Engineer: This site on Macrodomain Ori protein mixes charged, aromatic and aliphatic side chains across helices and loops. How can an antibody Fv cover the greasy parts without burying charges unpaired?

The target is: MAESFTTTNRYFDNKHYPRGFSRHGDFTIKEAQLLERHGYAFNELDLGKREPVTEEEKLFVAVCRGEREPVTEAERVWSKYMTRIKRPKRFHTLSGGKPQVEGAEDYTDSDD

The starting Fv is: VH: EVQLVQSGAEVKKPGSSVKVSCKASGGTFDDYDISWVRQAPGQGLEWMGGIDLLRGLINYAQKFQGRVTITADESTSTAYMELSSLRSEDTAVYYCAREDVRHDSYIDSWGQGTLVTVSS VL: NFMLTQPHSVSESPGKTVTISCTRSSGSIGSSTVYWYQQRPGSAPTTVIYSNNKRPSGVPDRFSGSIDSSSNSASLTISGLKTEDEADYYCQSLDSSASQAVFGGGTKLTVL

Structure prediction before any mutation:
Amino acid sequence: MAESFTTTNRYFDNKHYPRGFSRHGDFTIKEAQLLERHGYAFNELDLGKREPVTEEEKLFVAVCRGEREPVTEAERVWSKYMTRIKRPKRFHTLSGGKPQVEGAEDYTDSDD
Amino acid sequence: EVQLVQSGAEVKKPGSSVKVSCKASGGTFDDYDISWVRQAPGQGLEWMGGIDLLRGLINYAQKFQGRVTITADESTSTAYMELSSLRSEDTAVYYCAREDVRHDSYIDSWGQGTLVTVSS
Amino acid sequence: NFMLTQPHSVSESPGKTVTISCTRSSGSIGSSTVYWYQQRPGSAPTTVIYSNNKRPSGVPDRFSGSIDSSSNSASLTISGLKTEDEADYYCQSLDSSASQAVFGGGTKLTVL
């Protein structure tokens, strides 16, 4: 019997949530824990890098494709996360060995 | 119709470094991942590492950990791969490849390749 | 870590069907989806199959992909072979736990 959303990798987003998912005002502690524990699997399923096996995973992928509205907490938190990062503030570019600091984080210029 | 244009061929001495650039034109730069893949003469494709531009994360192939550095500059839509401590077996064509981070993603664009020749 | 093993070469006549195998050495082939790339001499690779069995726009439907859990392998099948199909073909999968992309050794397809 397969468990849903299994992964050995913690999920991070260094661009939009450099201090962690719970430290930017967008997610509750429970939502942040879901993203950290299962976000890697959510992302693999969303991008088609992993086939859904369980019914829960198949329904999750259908939400990612816009075929269903989010119902479960996993589906809602991933949908919320995708919505938040698809309206990006202009965050710092990644450069090898050179951290960048930028003052503005929305289209008018930003906070970090 | 995104094109990836890589920097030109290079001839390098053993022990030196090379930095290959990969400039994206057309489309948005922050909506995809860039992978670096090399191919030695007569050999297969070998993944070196990649950068997830959406999340600001970098992964390196275990074989190249410590010798490869992957970076990107979103303001110029350019990704870079630097390989240090070059050896003759590093002679290869180096490709950058773009993967759109939308649903059911796949590599939809490859650079033309950059030949790096390491000879004494 | 795992390896993806492909036959070194295959050949077949125009109009016929060829299947190129891609066998995973450890762990399940179903752990991550499989991608296939075509590389013509002197050119960069292009994607012909993604997510096990899907085709990018512009790839003819005579290209198909499949997974066989019992042999722990993926297959690329090309029907109605044309001389333009003569190329090297690579499978690729993800070692998710190590965050590593793994390529097969490649198969030279000759169309006689």

Analyst: We can compare mutants, though their structures and binding effects are computed rather than measured. Numbering is sequential along each chain. Antibody residues carry VH or VL, and the others belong to the target.

Engineer: What happens with VL Tyr35 to Leu, in CDR-L1?

Analyst: The modelled interface deteriorates sharply. The tyrosine only grazes target Lys49, yet the mutant has no reliable docking position. That slight contact doesn't explain the loss.

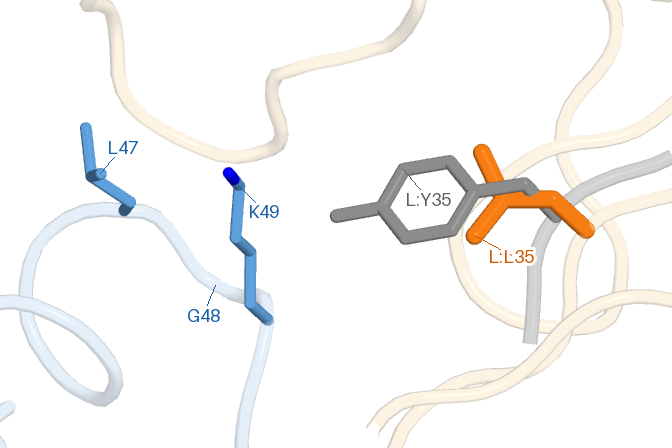
VL Tyr35 to Leu, with the old side chain gray, the new one orange, and target Leu47, Gly48 and Lys49 blue. The close-ups each come from a single predicted structure, whose polar contacts are dashed; some don't hold up in repeat predictions, and the text doesn't count them.

Engineer: And VL Ser99 to Thr, in CDR-L3?

Analyst: It makes the modelled interface deteriorate badly. Serine brushes target Asn9 and Tyr40, while threonine holds no lasting contact. The antibody shifts, and VH His103 loses its hydrogen bond to target Arg65. Branching beside the backbone may fit poorly here.

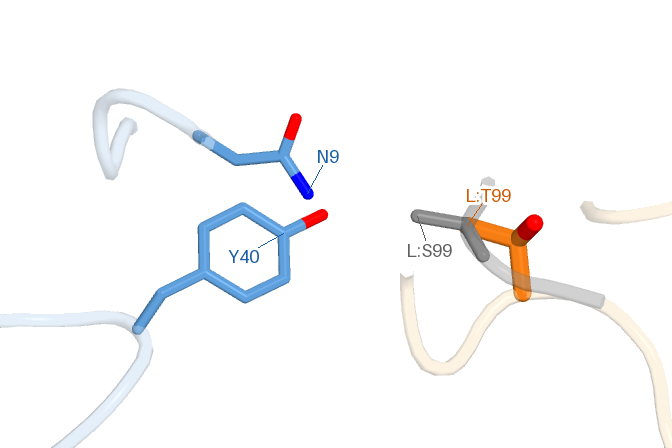
VL Ser99 to Thr, beside target Asn9 and Tyr40.

Engineer: What about VL Ser32 to Trp, in CDR-L1?

Analyst: The modelled interface deteriorates greatly. Serine skims target Lys49, whereas tryptophan lies against Glu44 and Arg50. VL Ser97 also gains a backbone hydrogen bond to target Asn9, and VL Ala98 meets Glu44. These added contacts leave the result unexplained.

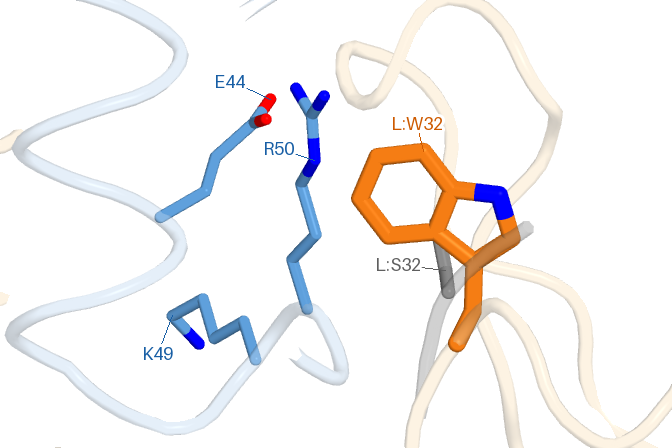
VL Ser32 to Trp, with target Glu44, Lys49 and Arg50.

Engineer: How does VH Ser105 to Trp fare, in CDR-H3?

Analyst: There is a large deterioration in the modelled interface. Serine lightly touches target Lys49, and with tryptophan the antibody cannot be placed confidently. The ring may be too bulky.

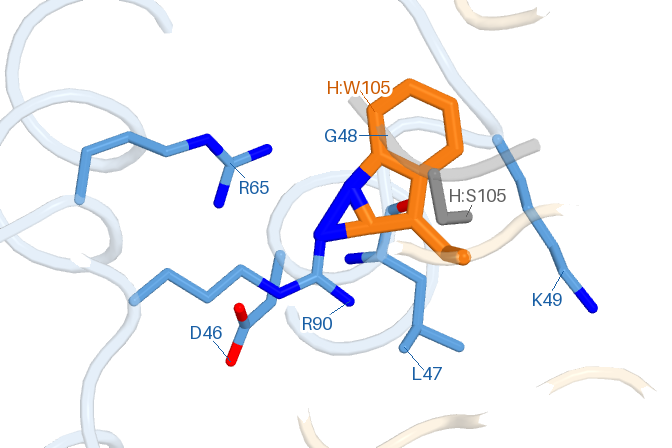
VH Ser105 to Trp, with target residues including Leu47, Lys49 and Arg65.

Engineer: And VH Leu57 to Arg, in CDR-H2?

Analyst: The modelled interface deteriorates severely. Leucine rests against target Phe12, while arginine leaves the docking uncertain. A charged group probably suits that aromatic surface less than a hydrocarbon does.

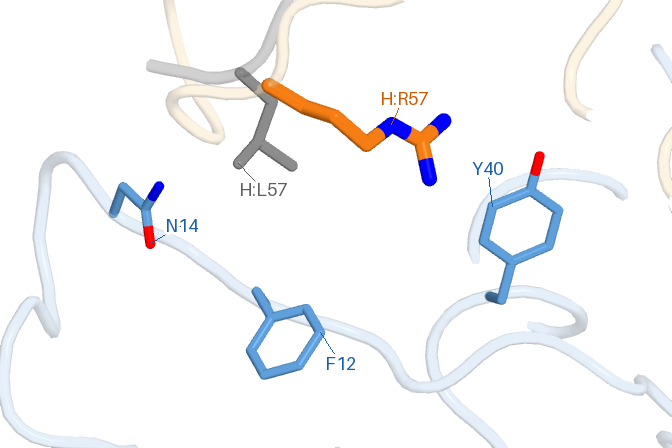
VH Leu57 to Arg, laid onto the earlier design's pose, near target Phe12, Asn14 and Tyr40.

Engineer: What does VL Thr33 to His do, in CDR-L1?

Analyst: The modelled interface deteriorates steeply, so the start remains the running best. Threonine hydrogen-bonds to the backbone of target Gly48, pairs backbones with Lys49, and lies against Lys49 and Glu51. Histidine yields no dependable arrangement, perhaps because its ring prevents that close approach.

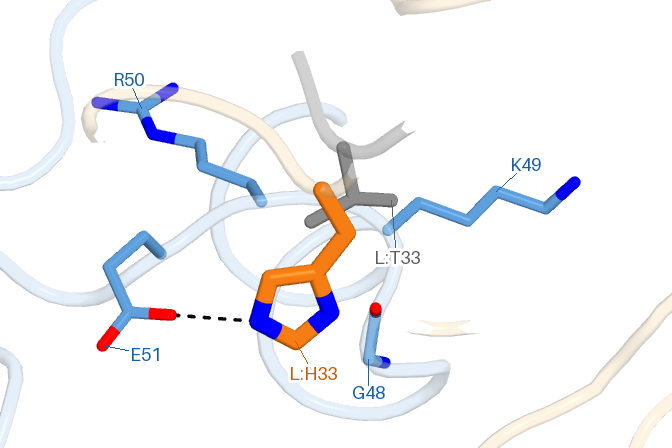
VL Thr33 to His, alongside target Gly48 through Glu51.

Engineer: What about VL Ser99 to Tyr?

Analyst: The modelled interface improves, and this mutant becomes the running best. Where serine merely brushes target Asn9 and Tyr40, tyrosine settles against both. Given threonine's result, the benefit probably comes from the ring's reach and flat face, not simply added bulk.

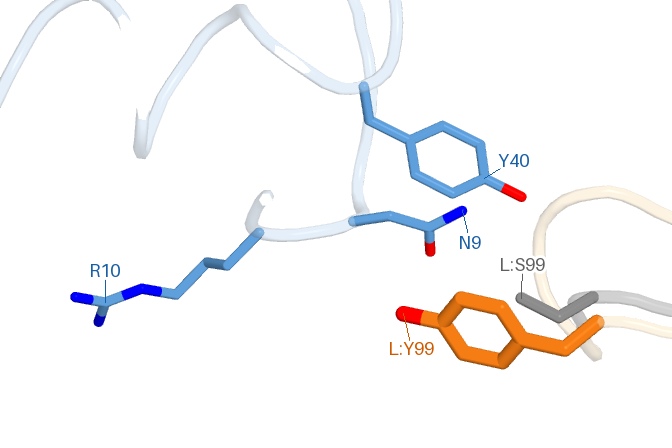
VL Ser99 to Tyr, with target Asn9, Arg10 and Tyr40.

Engineer: On that background, VH Ser105 to Ile?

Analyst: The modelled interface deteriorates sharply. In the running best, this serine's backbone hydrogen-bonds to that of target Leu47. With isoleucine no convincing placement emerges, so it may crowd the loop in this setting.

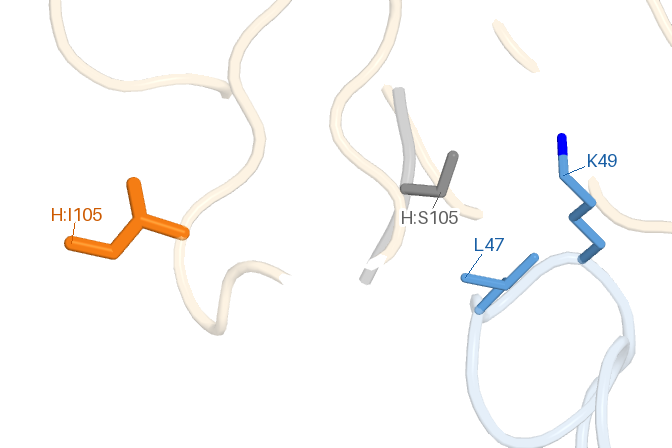
VH Ser105 to Ile, laid onto the earlier design's pose, near target Leu47 and Lys49.

Engineer: And VH Val101 to Pro, in CDR-H3, together with VL Thr33 to Tyr?

Analyst: Together they make the modelled interface deteriorate greatly. Valine grazes target Leu47 and Lys86, threonine grips the loop from Gly48 to Glu51, and the mutant has no trustworthy docking. Proline could distort CDR-H3, or tyrosine could crowd the target loop, but their effects cannot be separated.

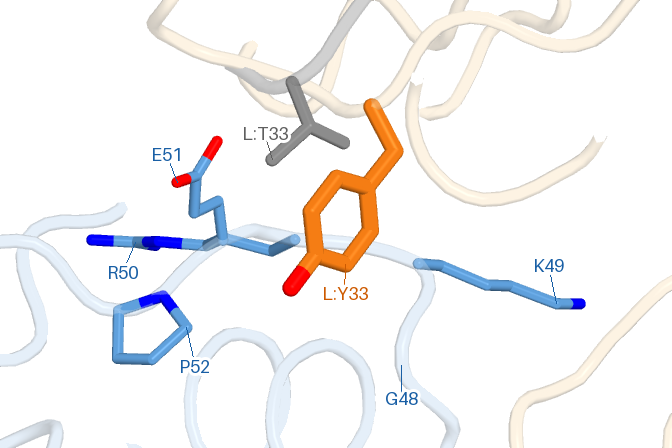
VL Thr33 to Tyr, alongside target Gly48 through Pro52.

Engineer: What follows from VL Ala98 to Ser, in CDR-L3?

Analyst: The modelled interface holds about level, and alanine stays. Neither residue keeps a contact with the target. VL Ser96 gains a backbone hydrogen bond to target Tyr40, while VL Leu94 loses its packing against Lys49, as does VL Tyr99 against Tyr40. These effects may cancel.

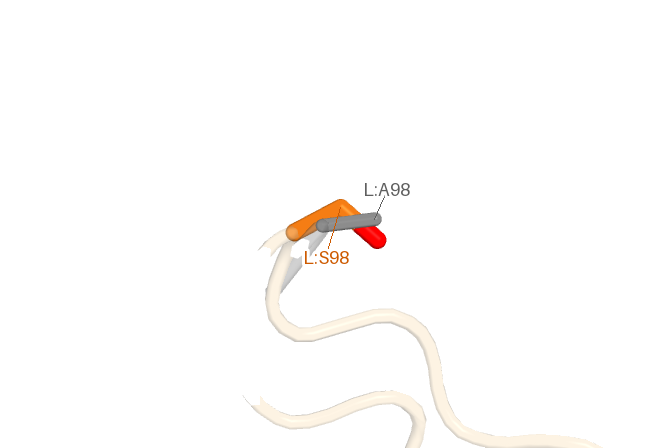
VL Ala98 to Ser, with no target residue close enough to draw.

Engineer: How about VH Val101 to Thr with VH Ser105 to Val?

Analyst: With this pair the modelled interface improves, and both changes enter the running best. VH Thr101 replaces valine's glancing contacts with a backbone hydrogen bond to target Arg90. VH Val105 nestles against target Leu47 in place of serine's backbone bond.

The antibody also shifts. VH Asp30 and VH Asp31 gain salt bridges to target Lys15 and Arg87, respectively, and VH Leu54 trades its backbone bond to His16 for packing. VH Asp104 loses a salt bridge to target Arg65, and VL Thr33 no longer leans on Arg50. Valine may offer a hydrophobic surface small enough to fit where isoleucine and tryptophan do not, but neither change can be credited alone.

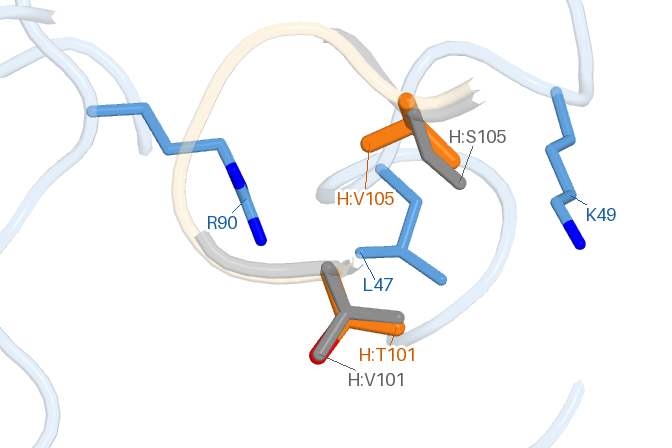
VH Ser105 to Val and VH Val101 to Thr, with the old binder laid onto the new pose, near target Leu47, Lys49 and Arg90.

Engineer: And VL Ser96 to Thr, in CDR-L3?

Analyst: This improves the modelled interface and is carried forward. Serine hydrogen-bonds to target Glu44 and rests against Arg50. Threonine lies against both without that bond, while VH Thr101 gains contact with target Leu47. The extra methyl may suit the hydrocarbon stems of those charged side chains.

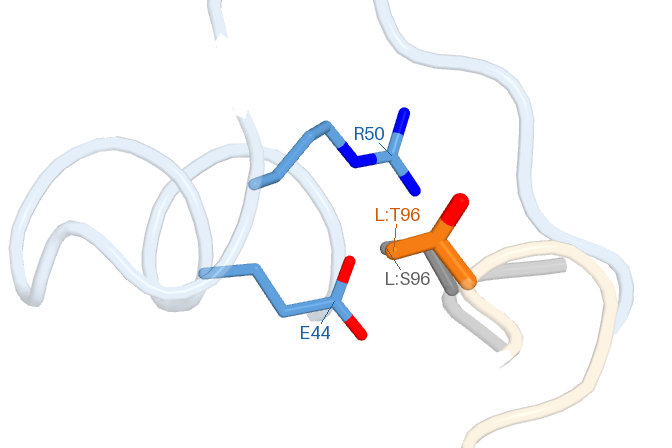
VL Ser96 to Thr, beside target Glu44 and Arg50.

Engineer: What about VH Arg55 to Ile, in CDR-H2?

Analyst: The modelled interface deteriorates, so arginine stays. Isoleucine preserves the packing against target Tyr11 and Asp13 and the backbone bonds with Asn14 and Lys15. It cannot supply arginine's hydrogen bonds to target Tyr11 and Tyr81, which probably accounts for the loss.

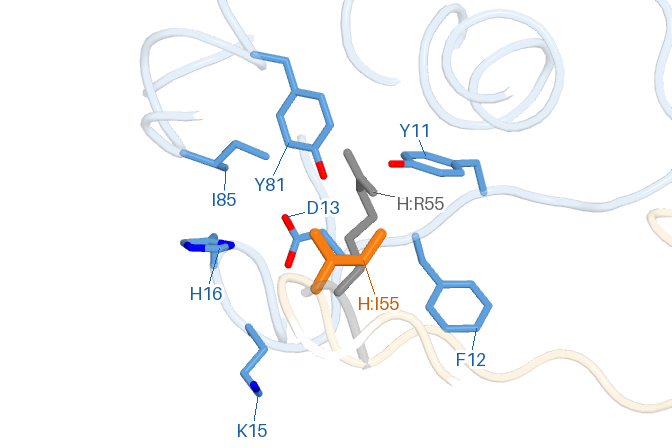
VH Arg55 to Ile, with target residues including Tyr11, Asp13 and Tyr81.

Engineer: And its neighbour, VH Leu54 to Phe?

Analyst: Here the modelled interface deteriorates severely. Leucine fits against target His16, Ile85 and Arg87, but with phenylalanine the docking is unresolved. A broad, rigid ring may not fit that space.

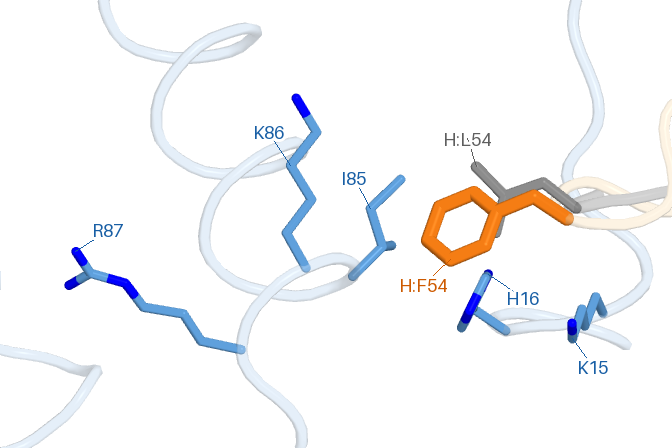
VH Leu54 to Phe, with target residues including His16, Ile85 and Arg87.

Engineer: Which design is best overall?

Analyst: The one combining VH Val101 to Thr, VH Ser105 to Val, VL Ser96 to Thr and VL Ser99 to Tyr. Its modelled interface improves greatly on the start and is predicted with confidence.

Its sequence is: VH: EVQLVQSGAEVKKPGSSVKVSCKASGGTFDDYDISWVRQAPGQGLEWMGGIDLLRGLINYAQKFQGRVTITADESTSTAYMELSSLRSEDTAVYYCAREDTRHDVYIDSWGQGTLVTVSS VL: NFMLTQPHSVSESPGKTVTISCTRSSGSIGSSTVYWYQQRPGSAPTTVIYSNNKRPSGVPDRFSGSIDSSSNSASLTISGLKTEDEADYYCQSLDTSAYQAVFGGGTKLTVL

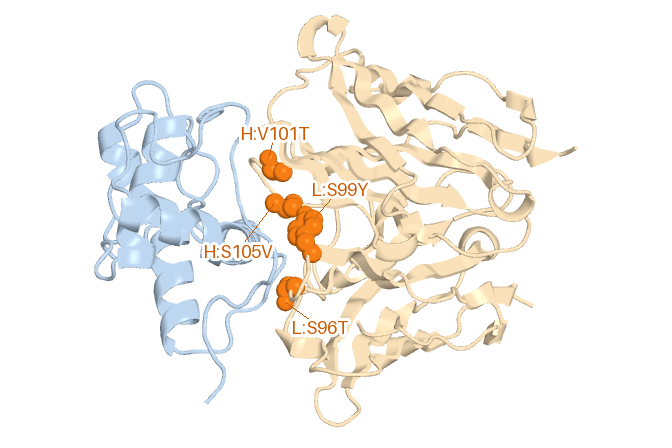
The final complex, with the target pale blue, the binder pale orange and the side chains that differ from the start as orange spheres.

Engineer: So what does this target want from a binder?

Analyst: In CDR-H2, the predictions favor aliphatic VH Leu54 against target His16 and Ile85, and VH Leu57 against Tyr11, Phe12 and Tyr40. Between them, VH Arg55 supplies hydrogen bonds to target tyrosines. In CDR-H3, they favor the compact pair VH Thr101 and VH Val105 around target Leu47. Acidic VH Asp31, VH Glu74 and VH Glu99 pair with target Arg87, Lys15 and Lys49, though no mutant tests them.

In the light chain, they favor small VL Thr33 against the target backbone at Gly48 and Lys49, VL Thr96 against Glu44 and Arg50, and aromatic VL Tyr99 against Tyr40, with VL Tyr35 retained. They argue against bulky rings at VL positions 32 and 33 or VH positions 54 and 105, arginine at VH position 57, and threonine at VL position 99. Extra bulk appears useful only where its shape matches the target's surface.